# Tuning an antibody interface against a DUF2188 protein

## The starting interface

The starting design was an antibody Fv that sat across a helix and a neighbouring strand of its target, a DUF2188 domain-containing protein from Rhodospirillaceae. All structures and binding outcomes described here came from computational prediction, and none was measured experimentally. Residues are numbered sequentially along each chain, without an antibody numbering scheme.

Target sequence: MSRNSTNPIFWVSPHFDEWQVQTDGTDRPEALFDAKEDAVEWACRVAQHRSPGIVRVVDYHGNITSQFFFADMAGDQDRRPAA

Starting design: VH: QVQLQESGPGLVKPSETLSLTCTVSGGSISSSNYQWGWIRQPPGKGLEWIGSILLSTITNYNPSLKSRVTISVDTSKNQFSLKMNSMTAADTAVYYCARIGQEIDDDNSDGVSNWFDYWGQGTLVTVSS VL: QSALTQPPSVSGAPGQRVAISCTGSSANIGAGNYVHWYQQLPRTAPKLLIYGNSKRPSGVPDRFSGSQSGTSASLVITGLQPEDEADYFCQSYDSSLSGEVFGTGTKVTVL

Co-folded model of the target and the binder:
Amino acid sequence: MSRNSTNPIFWVSPHFDEWQVQTDGTDRPEALFDAKEDAVEWACRVAQHRSPGIVRVVDYHGNITSQFFFADMAGDQDRRPAA
Amino acid sequence: QVQLQESGPGLVKPSETLSLTCTVSGGSISSSNYQWGWIRQPPGKGLEWIGSILLSTITNYNPSLKSRVTISVDTSKNQFSLKMNSMTAADTAVYYCARIGQEIDDDNSDGVSNWFDYWGQGTLVTVSS
Amino acid sequence: QSALTQPPSVSGAPGQRVAISCTGSSANIGAGNYVHWYQQLPRTAPKLLIYGNSKRPSGVPDRFSGSQSGTSASLVITGLQPEDEADYFCQSYDSSLSGEVFGTGTKVTVL
Repeated sequence: MSRNSTNPIFWVSPHFDEWQVQTDGTDRPEALFDAKEDAVEWACRVAQHRSPGIVRVVDYHGNITSQFFFADMAGDQDRRPAA
Repeated sequence: QVQLQESGPGLVKPSETLSLTCTVSGGSISSSNYQWGWIRQPPGKGLEWIGSILLSTITNYNPSLKSRVTISVDTSKNQFSLKMNSMTAADTAVYYCARIGQEIDDDNSDGVSNWFDYWGQGTLVTVSS
Repeated sequence: QSALTQPPSVSGAPGQRVAISCTGSSANIGAGNYVHWYQQLPRTAPKLLIYGNSKRPSGVPDRFSGSQSGTSASLVITGLQPEDEADYFCQSYDSSLSGEVFGTGTKVTVL
């Protein structure tokens, strides 16, 4: 799953009749959802909070259908401790 | 075929809030396959990305505008909207809404590839007393 | 803020070749982020012309081509025609701004 990426990856993938969110390189999902869109939303919020990171969405055939990039926001000082 | 149409006032007084709406037809705003964005263009000048939204809650804003911009979604109307506070003459521009597409390159998966494939016709917003 | 720099104008006679540079930085094109190009005819919205550095959407003639190298990109128009007279903008993602940036724009004049 982790190919050509140096950022942490959060995978959103189907799991039976659910959608799971799993950090790349781990054996267990962090969260499970009934709807794809809820899994994507949750993964994106986590990736924003833990920035930097990438959310990758996989279909039932194993193809990556979407990805979203989250980096530290240079001007967003209200979220980050002072350096 | 996806179509986007901006609506809202063409004249805004200084210090007031701009409120624009983009109506999407021929596609769902609730799809995780696409993001939706606002871009502006001052008369005779270049394009500036304002911000984008994925689904209904995942926003990304131009840092230079972030403190006064809000993008939101109304899924029941298949619309997304822009609010921009504290308008000044420097904000006079044509405002466009657009759909954001992407692709993934397995050989360069860290490379970001987001483009604006469908645009509204644009609406001129003039900030004047 | 980091912008993509383009020449303000280029010109050519019908049938000639023109090239438009898009000079970025290590934060955008040089970070491996892709370049897209837009054509804006007078008093109209921009239209996607090239995406993913070099790919053409359906309906865009093959006389439009794009390329990327290092921190820069180029749009080439061969067989220049009167209807190509427009403004052209490049666009990429800037990793330092966590957002999309457009080039400064180039007016193409057909002589």

The heavy chain made most of the contacts. In CDR-H2, L55, T57, I58 and T59 followed the target's helix from E37 to Q48, while L54 lay against F68 on the target's strand. CDR-H1 placed S32 against target V40 and Q35 against target F68. CDR-H3 ran along target residues I64 to F69 and reached S5 and T6, and heavy-chain framework residue K66 formed a salt bridge with target D76. The light chain contributed a hydrogen bond from S98 to the backbone of target D72.

## The helix and strand contacts

Round 1 combined heavy-chain Q102N + light-chain S98L, and the pair was predicted to impair binding. Q102 had grazed target S66, Q67 and F68, and S98 had supplied the hydrogen bond to D72. Asparagine has a shorter reach than glutamine and leucine has no hydroxyl, but the variant could not be placed reliably, so neither explanation could be checked.

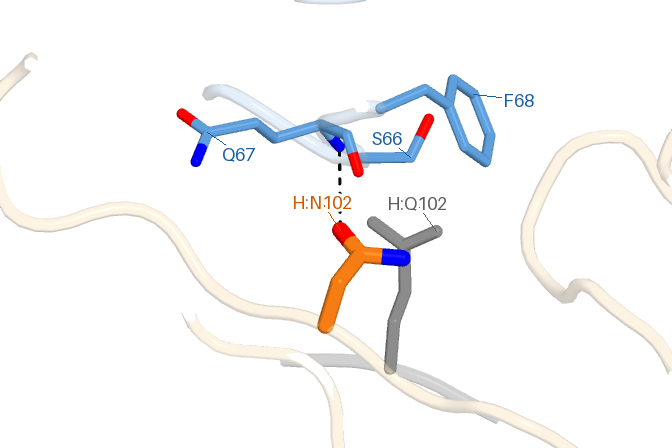
Heavy-chain Q102N beside target S66, Q67 and F68, with the old side chain gray, the new one orange and the target's residues blue. The close-ups each come from a single predicted structure, whose polar contacts are dashed; the text goes by what most predictions agree on, which may be fewer bonds.

In round 2, heavy-chain L55I + I58D came out far behind the starting design in the prediction. L55 had rested on target E37, V40 and E41, and I58 on C44 and F70. No dependable complex emerged. A charge on that nonpolar patch, close to the acidic E41, was plausibly costly, although the altered branching at position 55 may also have mattered.

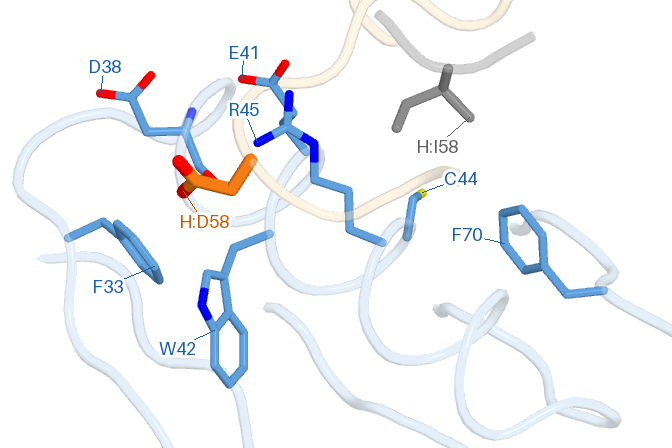
Heavy-chain I58D, laid onto the earlier design's pose, near target E41, C44, R45 and F70.

Round 3 tried heavy-chain S32D + I58L, a much poorer predicted binder. Its position on the target was again uncertain. Aspartate brought a charge to the residue that had touched target V40, while leucine kept position 58 hydrophobic but changed the shape offered to C44 and F70. Either could have disturbed the fit.

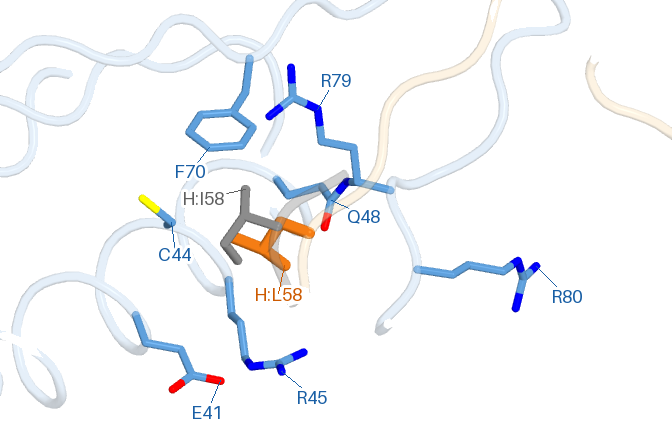
Heavy-chain I58L near target E41, C44, R45, Q48 and F70.

Heavy-chain L55H + S109Y, in round 4, was expected to hurt binding greatly. Histidine put a polar ring where leucine had met the helix, and tyrosine added bulk where S109 had made a backbone hydrogen bond with target Q67. Without a trustworthy pose, the two effects could not be separated.

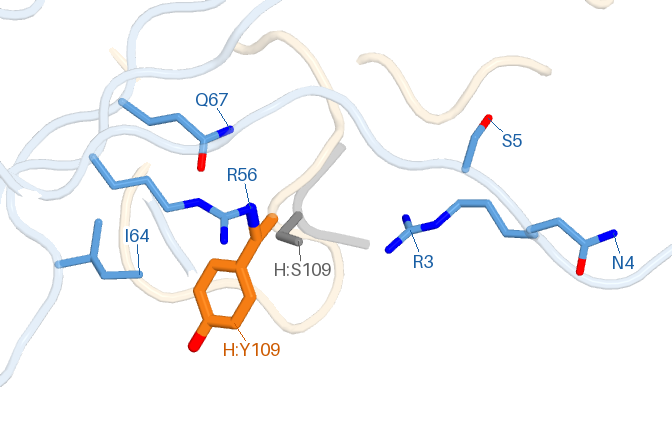
Heavy-chain S109Y near target S5, R56, I64 and Q67.

Round 5 paired heavy-chain L54M + S109T and came out behind in the prediction. Both mutations were conservative: a more flexible hydrophobic side chain against target F68, and an extra methyl group beside the hydrogen bond to Q67. Even so, the binding arrangement became uncertain, suggesting that at least one site was sensitive to shape. The starting design remained the best design so far.

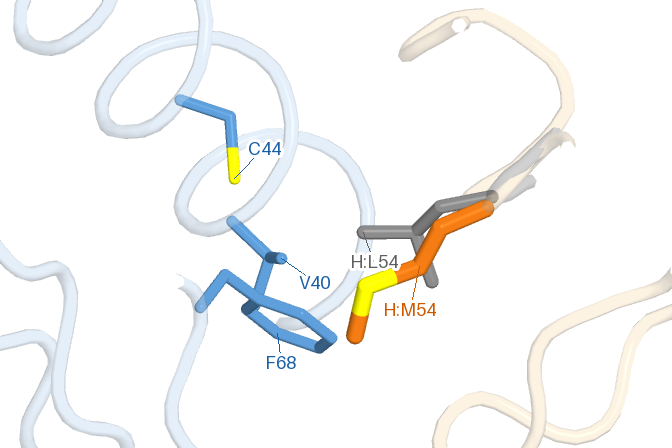
Heavy-chain L54M, laid onto the earlier design's pose, near target V40, C44 and F68.

## The margins of the binding loops

Round 6 introduced light-chain E100P, which was predicted to improve binding and was carried forward. Neither residue at this CDR-L3 position touched the target consistently, but the Fv shifted on the target. Proline restricts the backbone and here also removed a negative charge, so an indirect effect on the loop was possible. The contacts themselves offered no explanation.

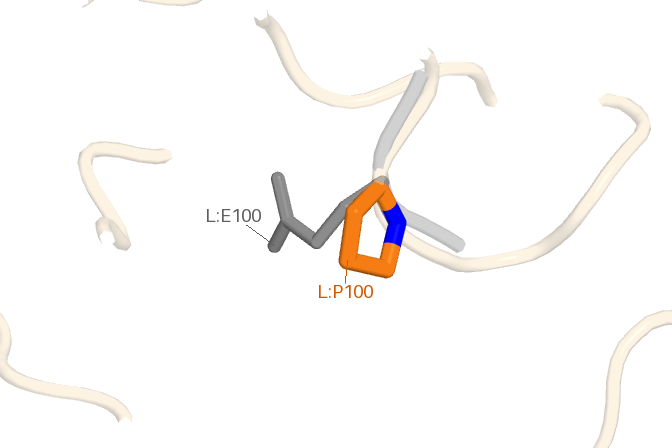
Light-chain E100P, with no target residue close enough to be drawn.

In round 7, heavy-chain G101D + light-chain K55N gave a better predicted binder than the E100P design, and both mutations were kept. These positions, in CDR-H3 and CDR-L2 respectively, had no lasting target contact before or after. Replacing glycine may have limited the loop's flexibility, and both mutations made the Fv more negative, but neither could be credited individually.

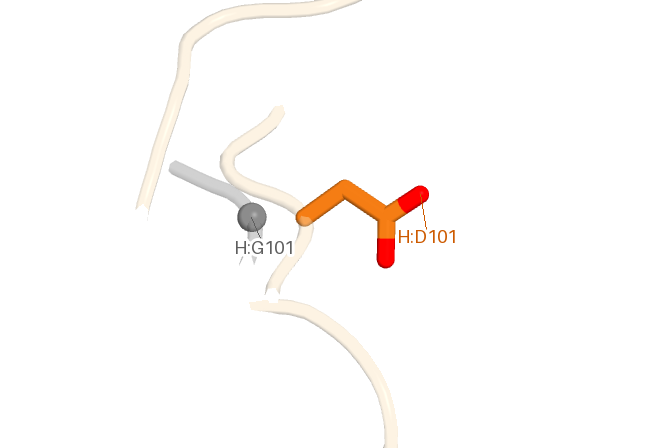
Heavy-chain G101D, with no target residue close enough to be drawn.

Heavy-chain N108D, tested in round 8, was expected to hurt binding relative to that new design. Neither side chain engaged the target steadily, leaving the result unexplained by contacts. The added charge may have been unwelcome in a CDR-H3 already rich in acidic residues.

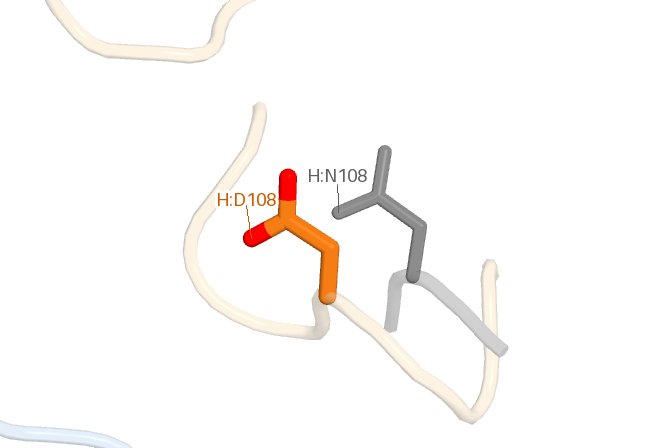
Heavy-chain N108D, with no target residue close enough to be drawn.

## The nonpolar contacts and the light-chain edge

Round 9 made heavy-chain V112I, which left predicted binding essentially unchanged and was not retained. Valine and isoleucine both lay against target F69. The site apparently had room for an extra carbon but gained little from it.

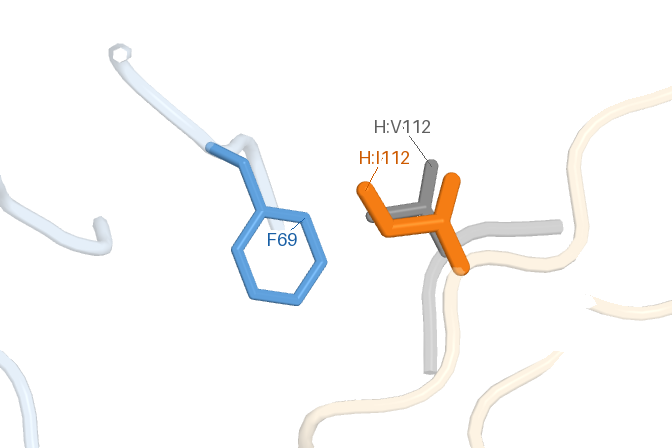
Heavy-chain V112I beside target F69.

In round 10, heavy-chain L55S was predicted to impair binding severely. Leucine had fitted against target E37, V40 and E41, whereas serine only brushed them. Elsewhere, a salt bridge between heavy-chain D110 and target R56, present in the best design so far, disappeared. This single mutation suggested that the helix needed a substantial side chain here, covering V40 and the nonpolar stems of the glutamates. The earlier isoleucine and histidine variants were consistent with a preference for leucine, though each had carried a second mutation.

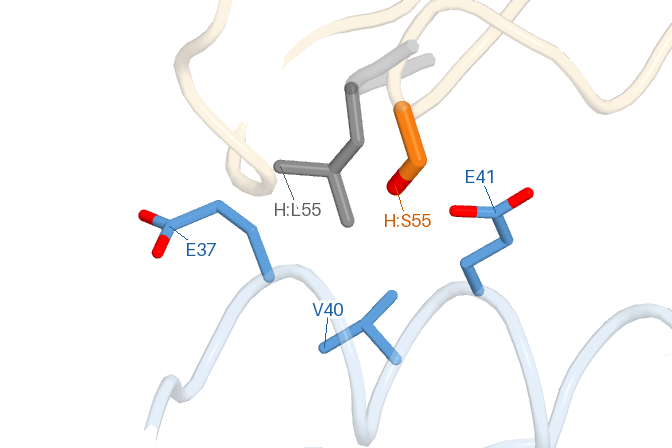
Heavy-chain L55S beside target E37, V40 and E41.

Round 11 combined heavy-chain S30G + light-chain Y93D and came out far behind in the prediction. S30 had only skimmed target E37, and Y93 had made marginal contact with F69 and A71. The variant had no convincing placement. Glycine may have loosened CDR-H1, or the exchange of an aromatic ring for a charge may have unsettled CDR-L3.

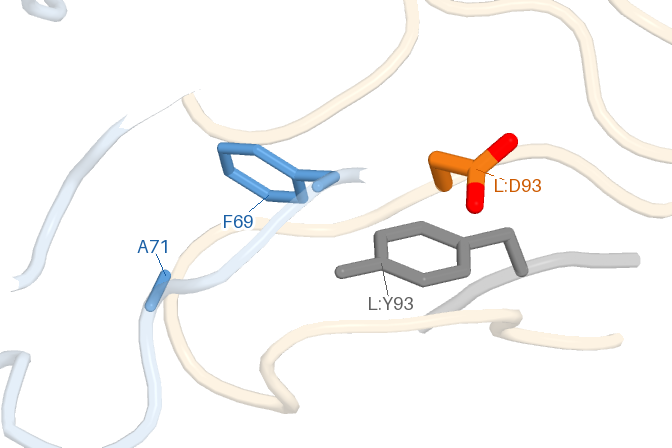
Light-chain Y93D near target F69 and A71.

Light-chain Y93Q alone, in round 12, was a poorer predicted binder. Glutamine lost the tyrosine's faint contacts with target F69 and A71, and the Fv moved. The ring therefore seemed to matter more than its slight contact implied, perhaps by supporting the surrounding loops.

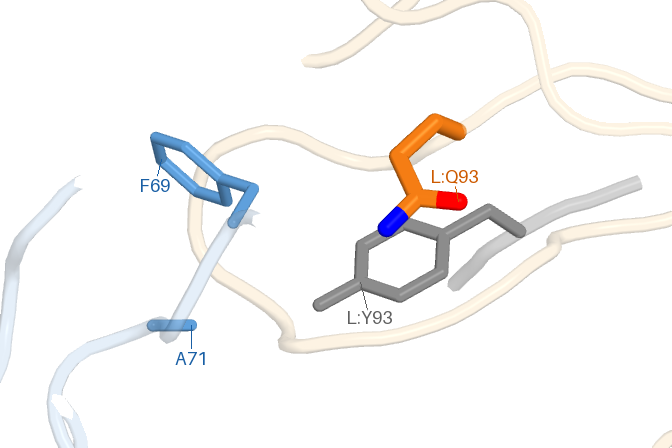
Light-chain Y93Q near target F69 and A71.

Round 13 tried light-chain S98Y, with no appreciable change in predicted binding, and serine stayed. In the best design so far, S98 rested against target M73, while tyrosine lay against F70 and A71 instead. This edge of the interface apparently accommodated a large ring, trading one contact for another without net benefit.

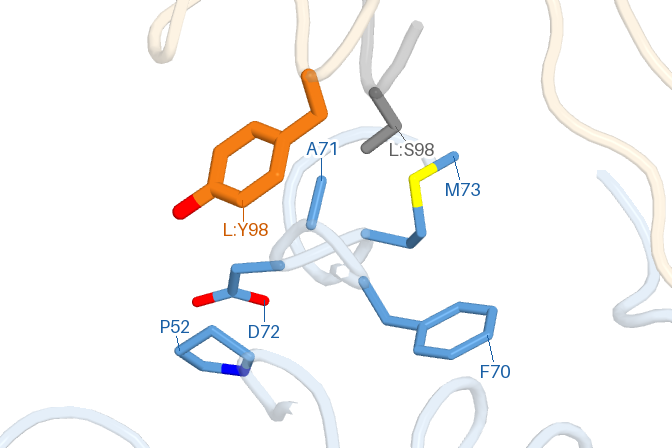
Light-chain S98Y near target F70, A71, D72 and M73.

Heavy-chain L54F + light-chain Y93N, in round 14, was expected to hurt binding badly. Phenylalanine enlarged the residue facing target F68, and asparagine removed the ring near F69 and A71. No reliable pose was found. Crowding at F68 was possible, but replacing Y93 had already been unfavourable by itself, so the loss could not be assigned to phenylalanine.

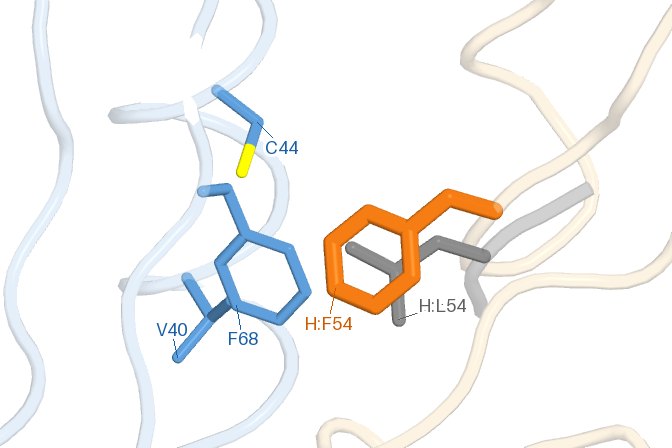
Heavy-chain L54F near target V40, C44 and F68.

In round 15, heavy-chain I104P came out behind in the prediction. Proline lay along the same target residues as isoleucine, I64 through Q67, but heavy-chain D110 lost its salt bridge with target R56 and gained a hydrogen bond to the backbone of target T6. The constrained backbone may have repositioned CDR-H3 even though the local contacts survived.

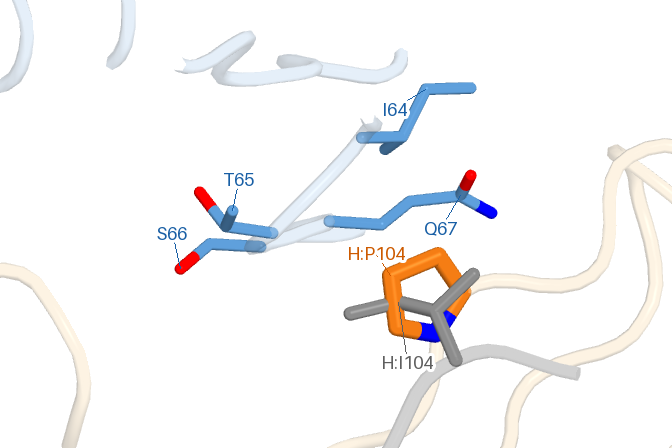
Heavy-chain I104P beside target I64, T65, S66 and Q67.

## The heavy-chain loops around the helix and strand

Round 16 introduced heavy-chain S30R, which was predicted to improve binding greatly and became the best design so far. Where serine had scarcely reached target E37, arginine lay against it and formed salt bridges with D38 and E41. New backbone hydrogen bonds also appeared, from heavy-chain S32 to target S66 and from heavy-chain S56 and T57 to target E41. A long, positive side chain suited this acidic cluster and probably helped seat the neighbouring loops.

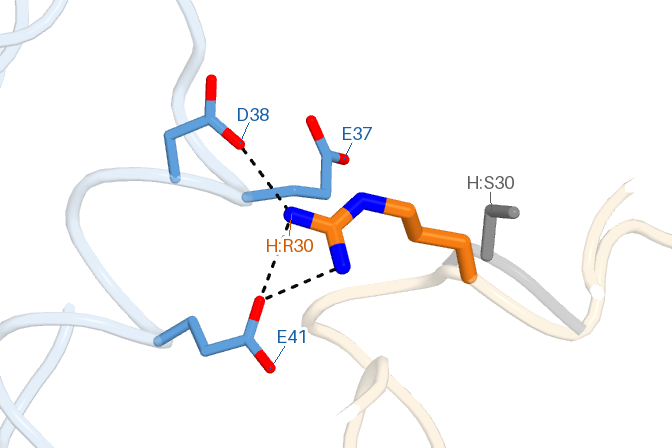
Heavy-chain S30R beside target E37, D38 and E41.

Heavy-chain L54V + D110W, in round 17, was a poorer predicted binder than the S30R design. Valine still touched target F68. D110 had by then only grazed target I54, R56 and F69, while tryptophan lay against N7, I9 and I54. The new contacts brought no overall gain, perhaps because valine filled its site less well or because the negative charge near R56 was gone.

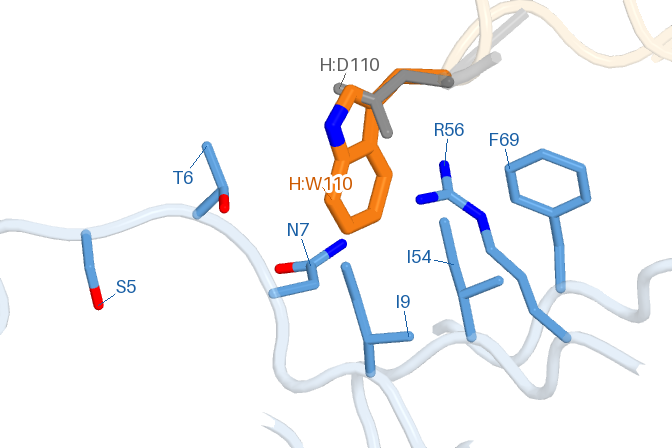
Heavy-chain D110W near target N7, I9, I54, R56 and F69.

In round 18, heavy-chain L54E came out far behind in the prediction. Leucine had covered target F68, and with glutamate the complex could no longer be modelled with confidence. Burying a carboxylate against an aromatic ring was the likely penalty. Methionine, phenylalanine and valine had also appeared only in poorer predicted binders, hinting that shape mattered too, although none had been tested alone.

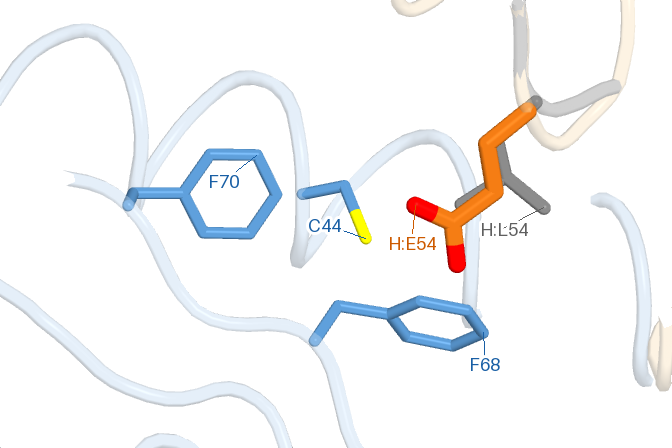
Heavy-chain L54E, laid onto the earlier design's pose, near target C44, F68 and F70.

## What the target wants from a binder

The best design overall came from round 16 and carried heavy-chain S30R + G101D with light-chain K55N + E100P. It was a far better predicted binder than the starting design, and its interface was modelled with confidence.

Final design: VH: QVQLQESGPGLVKPSETLSLTCTVSGGSIRSSNYQWGWIRQPPGKGLEWIGSILLSTITNYNPSLKSRVTISVDTSKNQFSLKMNSMTAADTAVYYCARIDQEIDDDNSDGVSNWFDYWGQGTLVTVSS VL: QSALTQPPSVSGAPGQRVAISCTGSSANIGAGNYVHWYQQLPRTAPKLLIYGNSNRPSGVPDRFSGSQSGTSASLVITGLQPEDEADYFCQSYDSSLSGPVFGTGTKVTVL

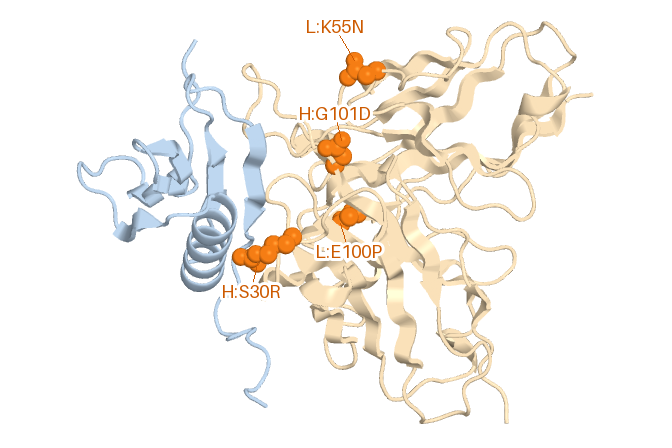
The whole final complex, with the target pale blue, the binder pale orange and the side chains that differ from the start as orange spheres.

The predictions favoured a hydrophobic centre bordered by complementary charge. On the heavy chain, that meant leucine at 54 against target F68, leucine at 55 against V40 and its flanking glutamates, and arginine at 30 facing E37, D38 and E41. Heavy-chain I58 covered target C44 and F70, although it was only ever mutated in pairs. Hydrogen bonds from heavy-chain S56, T57 and T59 ran along the helix, and those from Q102 and S109 held the strand at Q67.

Along that strand, the predictions favoured isoleucine over proline at heavy-chain 104 and accepted valine or isoleucine at 112. In the light chain they favoured keeping Y93, while position 98 tolerated serine or tyrosine. They also favoured light-chain P100 and the pairing of heavy-chain D101 with light-chain N55, despite their lack of steady target contacts. The mutations to avoid, by the same predictions, were those that put a negative charge against F68, left a small polar residue over V40, removed the ring of light-chain Y93 or added an acidic residue at heavy-chain 108.